# Reading a nanobody interface on an IclR family regulator

The starting design is a nanobody (VHH) modelled against a helical face of an IclR family transcriptional regulator from Devosiaceae, possibly just one domain of that protein. A structure prediction model supplies every structure and outcome here, and nothing is measured.

Target sequence: MATQLNNSVSKAFDILRLLGRGRQRVSAADVVRELGMNAITAHRFLKTLEAEGALVQVSKGSFRLGYMLVDLGDRALEQDRLGQLMQPLLEEITGDLKEASMATIYQIGMVVCVARAMPQRSLSVDIRVGDRLEAYCTAHGKMWLAHVSPREREKYLSSLKFEAFTNRTITARAELEEEIELSRQRGFSYNMGEREEGITAIAVPVLTSGGRMVAGLSMFGPTSRINRDTLDSAIDRLKSAACEASVLLYGKGLAE

Starting nanobody: QVQLQESGGGLVQAGGSLRLSCAASGNISDSDFMGWYRQAPGKEREFVASINGGGTALYADSVKGRFTISRDNAKNTVYLQMNSLKPEDTAVYYCAVKPNFLGSSFEPDTYWGQGTQVTVSS

Predicted structure:
Amino acid sequence: MATQLNNSVSKAFDILRLLGRGRQRVSAADVVRELGMNAITAHRFLKTLEAEGALVQVSKGSFRLGYMLVDLGDRALEQDRLGQLMQPLLEEITGDLKEASMATIYQIGMVVCVARAMPQRSLSVDIRVGDRLEAYCTAHGKMWLAHVSPREREKYLSSLKFEAFTNRTITARAELEEEIELSRQRGFSYNMGEREEGITAIAVPVLTSGGRMVAGLSMFGPTSRINRDTLDSAIDRLKSAACEASVLLYGKGLAE
Amino acid sequence: QVQLQESGGGLVQAGGSLRLSCAASGNISDSDFMGWYRQAPGKEREFVASINGGGTALYADSVKGRFTISRDNAKNTVYLQMNSLKPEDTAVYYCAVKPNFLGSSFEPDTYWGQGTQVTVSS
């Protein structure tokens, strides 16, 4: 049986989520307007969050996020195994291939960078931890789309409005679906200038023993430095690294 | 190298049916897509349908429910059953093979047939 959730805890988090997206401060009036609470209840939630250190009053009735959230965020990052475990592996990949490498997760149509390693060579593309990338025009995104449920893939594809970032961007749904299926069958995806002209990327999935994709793993760099031998070497290195990552993150069967 | 030979085009009345065939010679894998595009006079070539060796089939919205694609892997042959034909279906139909990315270039080379005319009269 599913556990009944505590609505008061949910409401407290709804208030916190009002802050940070073009809103640096929140008042009881804001809570009433945005969340539909009565004014007495909104005030009690704000004072409770202040008492817990999650909010700080900066002027009469006006609150910003408090330092307790910074401390909790730092602890959460220290417990985040994906980026921490992937970073040394990415440094090995970049050391071996002499090109940038990246690890990603998938969040509803967007690919999010969770770790990266940069080569000592020049690279015109600056991708940082936390950056979000469109799925349809990236090697990571095509690999993630190959492994999400058919229902999730259909939801993404049916709402997708194709924009051409370059003359190589796939802008037809049927063509994208072919590339997704090819990527699934061959175990890697590529992006040859589809998002950024002159940049080539290759991605592979990190899979559980049950076949669920839990991370994306890639190499990327200038197309002028990538030839067929470099490509084949990168595919082999990334697939080997994906197996290692699966064992490090989940062991045999642990991520089931 | 892949070479493609289409057959089955022709003239048919609206509401009628035709079956296109395309035989491929050369090295075709089960992961490759084989399929059909069409081009009406004065228009760009457009996707119609494709299928891989595992049976994953894709269709343009304009033909869904009317056209059926199938593939005989042993013969490297793809078929397009076209039912309930409309005058708007009039075009040259091109067989296409989109191989897996294992060739000598970074981009998969789409191989094209010579085309077969389909004409639907009202």

Numbering is sequential along each chain, with no antibody scheme. The binder's Phe33 (CDR1), Ser50 and Leu58 (CDR2), and Lys98 (CDR3) surround the target's Glu178. Binder Ser31 rests on target Gln185, and framework Phe47 on Ala174. In CDR3, Asn100 lies against the target's Arg186, and Phe106 against a patch including Met192 and Arg228.

Each step changes the baseline, the best design so far.

## The acidic helix and the CDR3 loop

Step 1. What does S50D + L102M + F106P do?

Prediction: It scores below the baseline. No reliable pose emerges, so the new contacts are unknown. Binder Ser50 hydrogen-bonds to target Glu178, which aspartate could repel. Proline also removes the Phe106 ring from its patch, while the replaced Leu102 only grazes target Arg228.

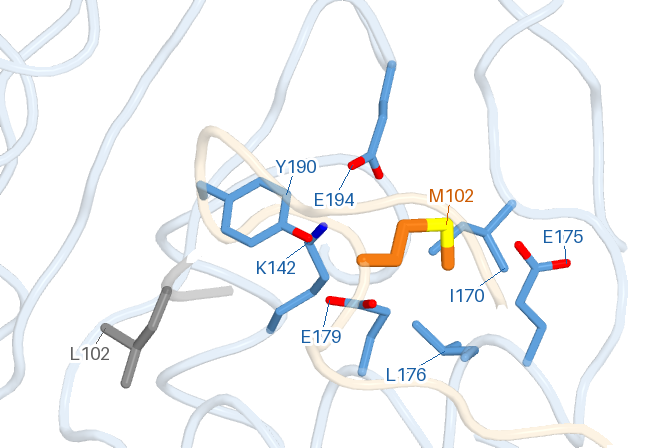
L102M, overlaid on the earlier pose near target Glu175, Glu179 and Tyr190, with the old side chain gray, the new one orange and target residues blue. Only one of the repeated predictions is pictured each time, with dashes for its possible hydrogen bonds; the text follows the consensus of the predictions, so the two can differ.

Step 2. How does F33Y + G103Y + E107Y fare?

Prediction: It is predicted to bind worse, and its placement is uncertain. Tyrosine adds a hydroxyl where binder Phe33 meets target Glu178, Glu181 and Leu182, adds bulk at Gly103, and removes Glu107's salt bridge to target Arg168. Any of these could matter.

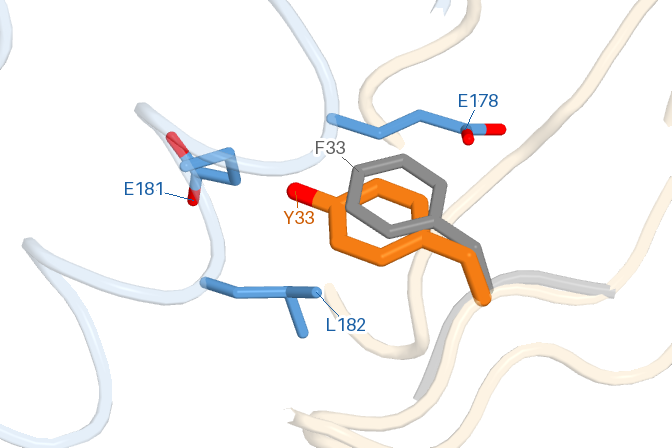
F33Y, overlaid on the earlier pose beside target Glu178, Glu181 and Leu182.

Step 3. What follows from P99K + D109L in CDR3?

Prediction: The pair is predicted to strengthen binding greatly and becomes the baseline. Contacts do not explain it: binder residue 99 just brushes target Leu182 before and after, and 109 has no consistent partner. Altered loop shape, or a more positive charge near an acidic helix, may contribute.

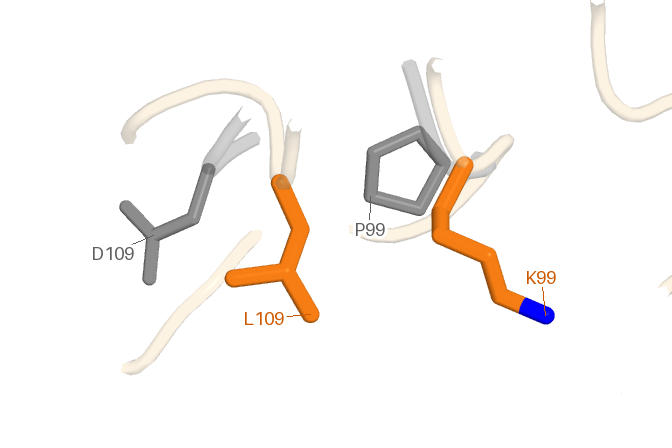
P99K + D109L, with no target residue near enough to draw.

Step 4. Where does S50D + P108S land?

Prediction: It scores far below the baseline, with no dependable pose. Aspartate again replaces a hydrogen-bond partner of target Glu178 with a like charge. Binder Pro108 has only slight contact with target Tyr190, though losing it might loosen the loop.

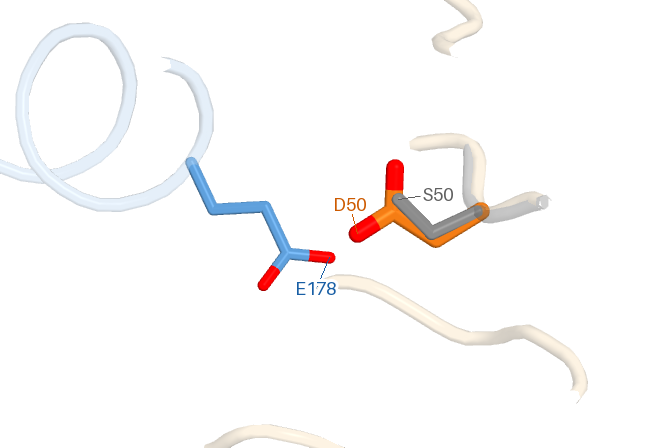
S50D, overlaid on the earlier pose beside target Glu178.

## The helix flanks and the middle of CDR3

Step 5. What is the effect of S31T + G54S + L58F?

Prediction: The set is predicted to be helpful and is carried forward. Binder Phe58 keeps leucine's contacts with target Glu177 and Glu178 and adds Ala174 and Glu181, so the broad ring plausibly covers the helix better. Thr31 stays on target Gln185, and Ser54 finds no steady partner.

The pose also shifts, complicating the credit. Binder Phe47 gains target Glu175, Asn100 loses a hydrogen bond to Arg186, and Phe106 leaves Met192 and Ile226.

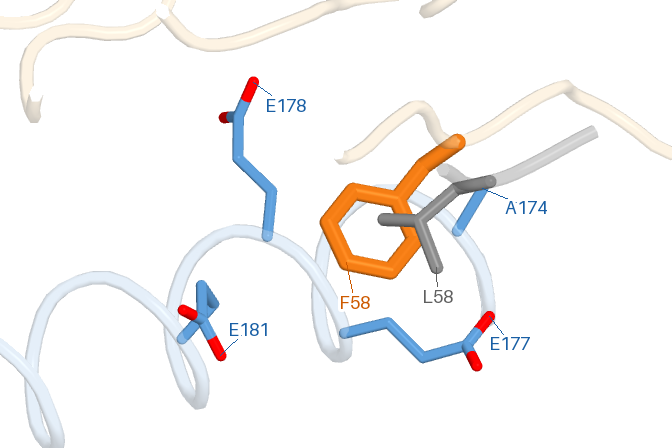
L58F beside target Ala174, Glu177, Glu178 and Glu181.

Step 6. How does T31S + L102T + G103N compare?

Prediction: It is predicted to weaken binding. In the baseline, binder Leu102 nestles against target Phe188, Tyr190 and Leu231. Smaller, more polar threonine only skims Phe188, a possible cause. Asn103 loses glycine's faint touch on target Arg228, while Ser31 keeps Gln185.

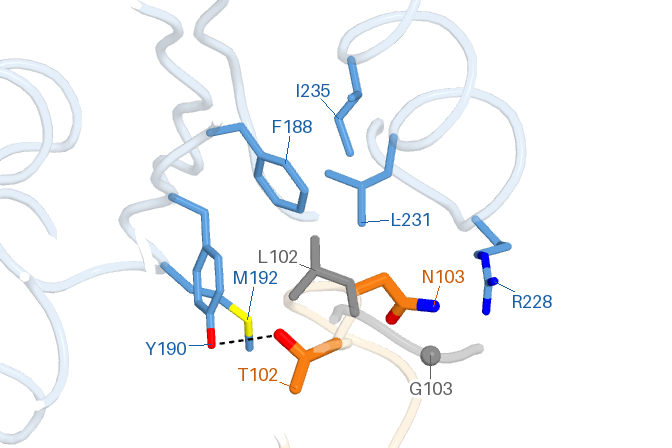
L102T + G103N near target Phe188, Tyr190, Arg228 and Leu231.

Step 7. What happens with S50K + K99Y + G103Y?

Prediction: It is predicted to be very harmful, and the model cannot place the binder with confidence. Lysine complements target Glu178 in charge but may be too long for Ser50's place. The tyrosines add bulk at two lightly contacting CDR3 positions, so the cause stays open.

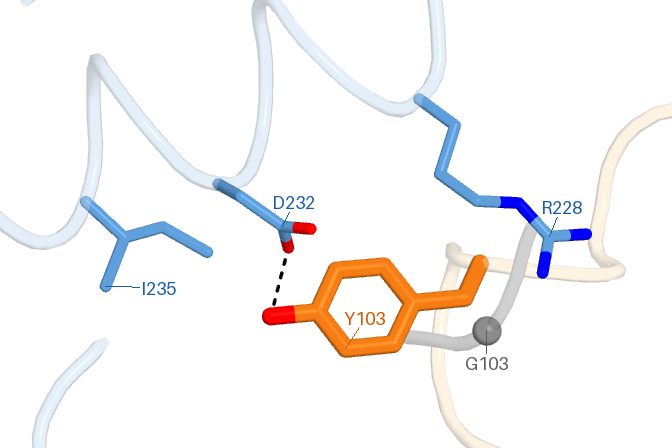
G103Y near target Arg228, Asp232 and Ile235.

Step 8. What comes of Y59F + K99F + S105A?

Prediction: It scores below the baseline. Binder Ser105 makes side-chain and backbone hydrogen bonds to target Asp229. Alanine, lacking the hydroxyl, keeps neither and merely brushes Met192. Phe99 gives up a positive charge and a faint contact with target Leu182, which may also cost something. Phe59 grazes Ala174 as tyrosine does.

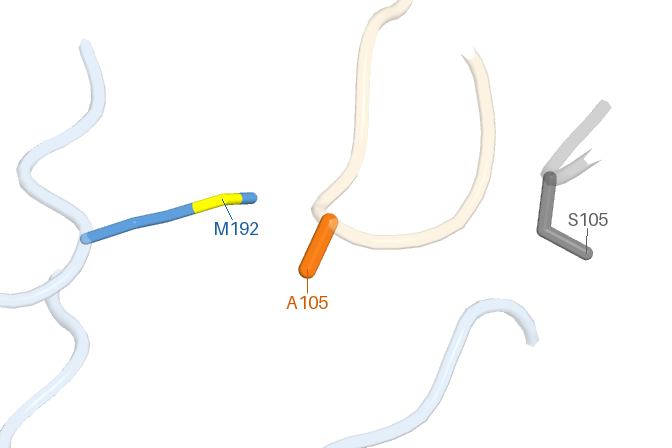
S105A near target Met192, with the old binder overlaid on the new pose.

Step 9. How does T31D + L102I + G103S turn out?

Prediction: It is predicted to bind worse. The contacts offer no explanation: binder Ile102 keeps leucine's partners, both it and Ser103 gain backbone hydrogen bonds to target Arg228, and Asn100 and Phe106 recover lost contacts. Asp31 still rests on Gln185, though its charge may suit this acidic helix poorly.

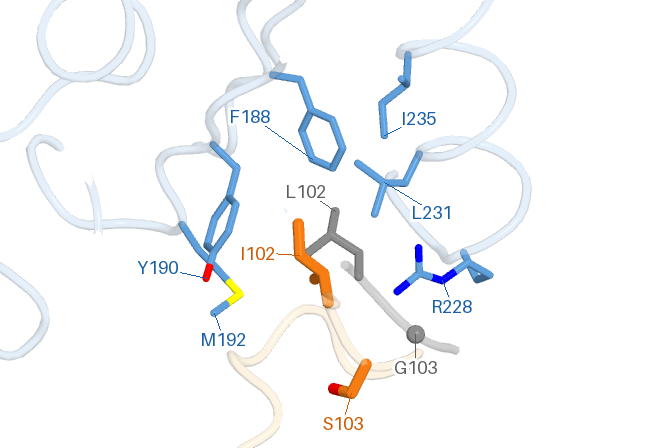
L102I + G103S near target Phe188, Tyr190, Arg228 and Leu231.

## Around the target's Glu178

Step 10. What does T31A + F58Y + L109F bring?

Prediction: It is predicted to weaken binding sharply. Binder Tyr58 loses target Glu181, and Ala31 has only glancing contact with Leu182 and Gln185. Phe109 keeps leucine's contact with target Tyr190 but trades Arg228 for Phe188 and Leu231. Poorer coverage of the helix may contribute, though these modest shifts hardly account for so large a drop.

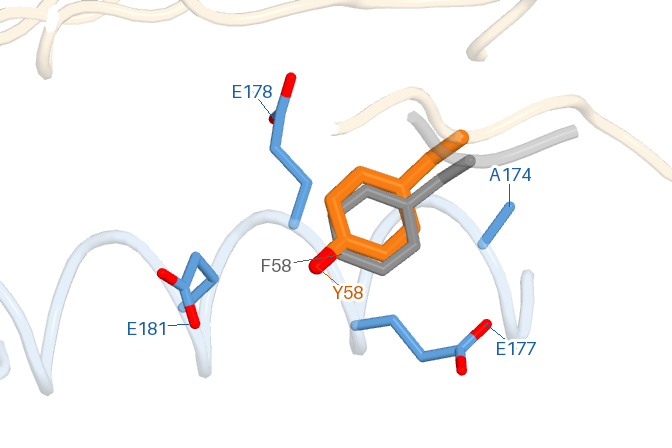
F58Y beside target Ala174, Glu177, Glu178 and Glu181.

Step 11. Where does F33L + S50D + Y59F stand?

Prediction: It scores far below the baseline and yields no trustworthy pose. Two binder neighbors of target Glu178 change together: Phe33 loses its ring and Ser50 turns acidic. Phe59 seems a less likely cause, since the pose survives it in step 8.

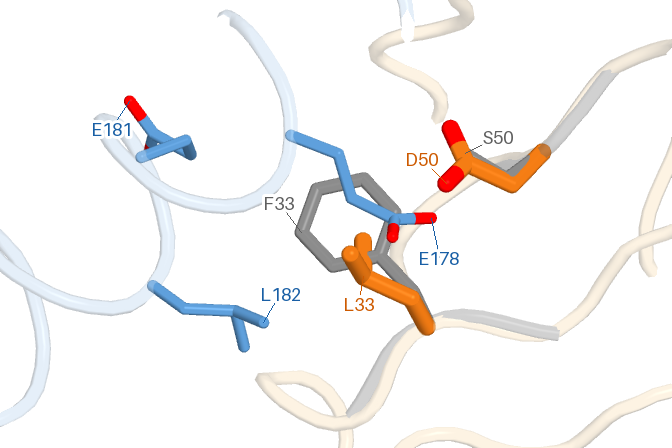
F33L + S50D, overlaid on the earlier pose beside target Glu178, Glu181 and Leu182.

Step 12. What results from F58L + N100V + L109D?

Prediction: It is predicted to be harmless, scoring about level, and the baseline stays. Binder Leu58 gives up target Ala174 and Glu181. Val100 keeps Leu182 and adds packing and a backbone hydrogen bond with Arg186. Asp109 swaps leucine's packing for salt bridges to target Arg168 and Arg228. Gains and losses may cancel.

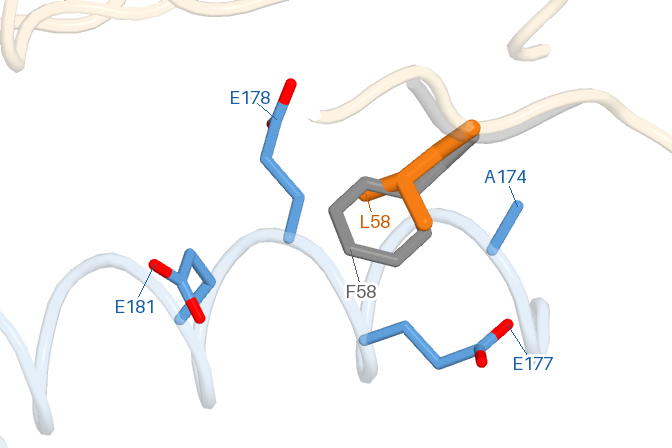
F58L beside target Ala174, Glu177, Glu178 and Glu181.

## The Gln185 edge and the Arg228 patch

Step 13. How does T31S + S104D + E107P perform?

Prediction: It is predicted to be harmful. Binder Glu107 makes a backbone hydrogen bond to target Arg228, which disappears as Pro107 settles on Met192. Asp104 drops serine's light contact with target Asp229, perhaps through repulsion, and Ser31 loosens on Gln185. Extra packing by binder Phe106 and Pro108 apparently does not compensate.

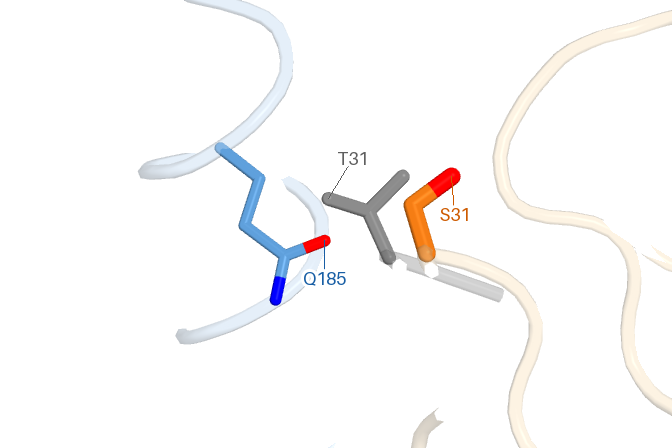
T31S beside target Gln185.

Step 14. What is the outcome of S50P + L102Y + S105Y?

Prediction: It is predicted to bind far worse, without a settled pose. Proline cannot supply binder Ser50's hydrogen bond to target Glu178 and may distort the strand. The tyrosines could crowd Leu102's hydrophobic site and Ser105's place beside target Asp229.

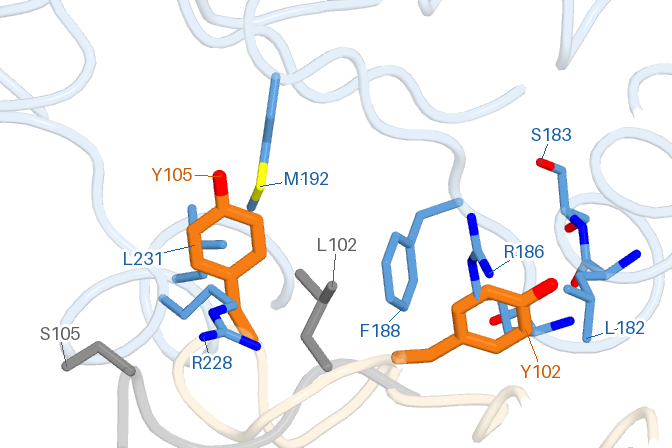
L102Y + S105Y, overlaid on the earlier pose near target Arg186, Phe188, Arg228 and Leu231.

Step 15. What does N100V + L102P do to the design?

Prediction: It scores far below the baseline. Binder Val100 extends from target Leu182 to Gln185 and Arg186, but Pro102 leaves Tyr190 and Leu231 and only skims Phe188 and Asp232. Since Val100 is tolerated in step 12, the proline's lost packing and constrained backbone are the likelier cause.

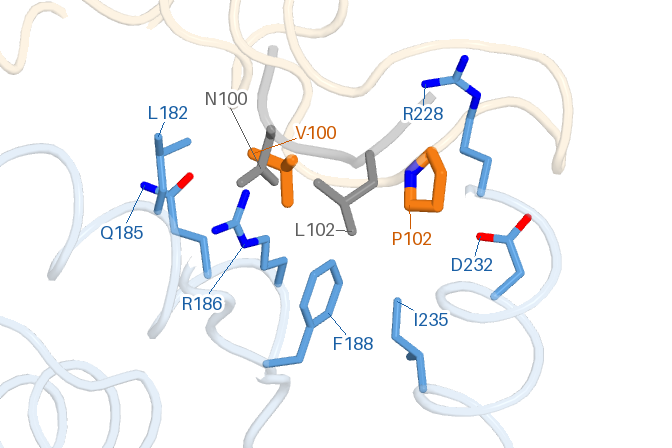
N100V + L102P near target Leu182, Gln185, Arg186 and Phe188.

Step 16. How does T31G + N100V + G103S fare?

Prediction: It is predicted to strengthen binding and becomes the baseline. Binder Gly31 exchanges packing on target Gln185 for a backbone hydrogen bond. Val100 moves from Leu182 onto Gln185 and Arg186, and the backbones of both Lys99 and Val100 hydrogen-bond to Arg186, which Phe101 also contacts. Ser103 has no lasting partner. A closer backbone fit may explain the gain, but no change is isolated.

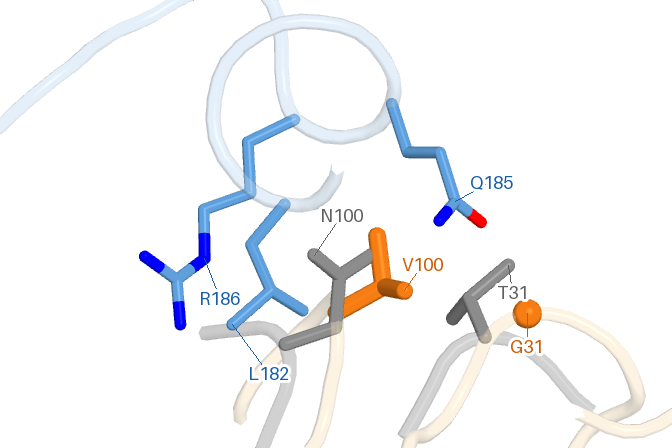
N100V + T31G beside target Leu182, Gln185 and Arg186.

## The whole interface

The best design comes from step 16 and carries S31G + G54S + L58F + P99K + N100V + G103S + D109L. It is predicted to bind far better than the start, with a confidently modelled interface.

Final nanobody: QVQLQESGGGLVQAGGSLRLSCAASGNISDGDFMGWYRQAPGKEREFVASINGSGTAFYADSVKGRFTISRDNAKNTVYLQMNSLKPEDTAVYYCAVKKVFLSSSFEPLTYWGQGTQVTVSS

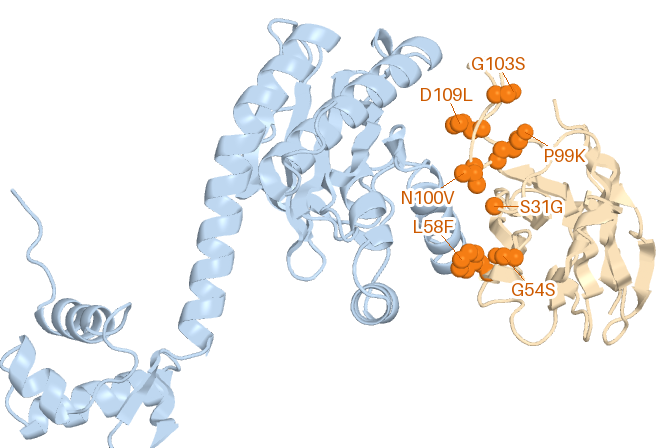
The final complex, with the target pale blue, the binder pale orange and side chains that differ from the start as orange spheres.

The predictions favor a close fit around the target's Glu178: a small hydroxyl at binder position 50, lysine at 98 for a salt bridge, and phenylalanines at 33 and 58 covering the helix. Framework Tyr37 and Phe47 complete that face at target Glu175 and Ala174.

At the target's Gln185 and Arg186, they favor backbone hydrogen bonds from binder Gly31, Lys99 and Val100, with Phe101 alongside. Binder Ser105 and Glu107 meet target Arg228, and Leu109 covers Met192, although aspartate at 109 is tolerated in one combination.

Because changes always come in groups, the cautions are inferences. The predictions argue against replacing binder Ser50, as every variant that does so loses a reliable pose. They also favor keeping Leu102, even though it is not among the final design's main contacts, and avoiding aromatic replacements at 99 and 103 or new prolines in CDR3.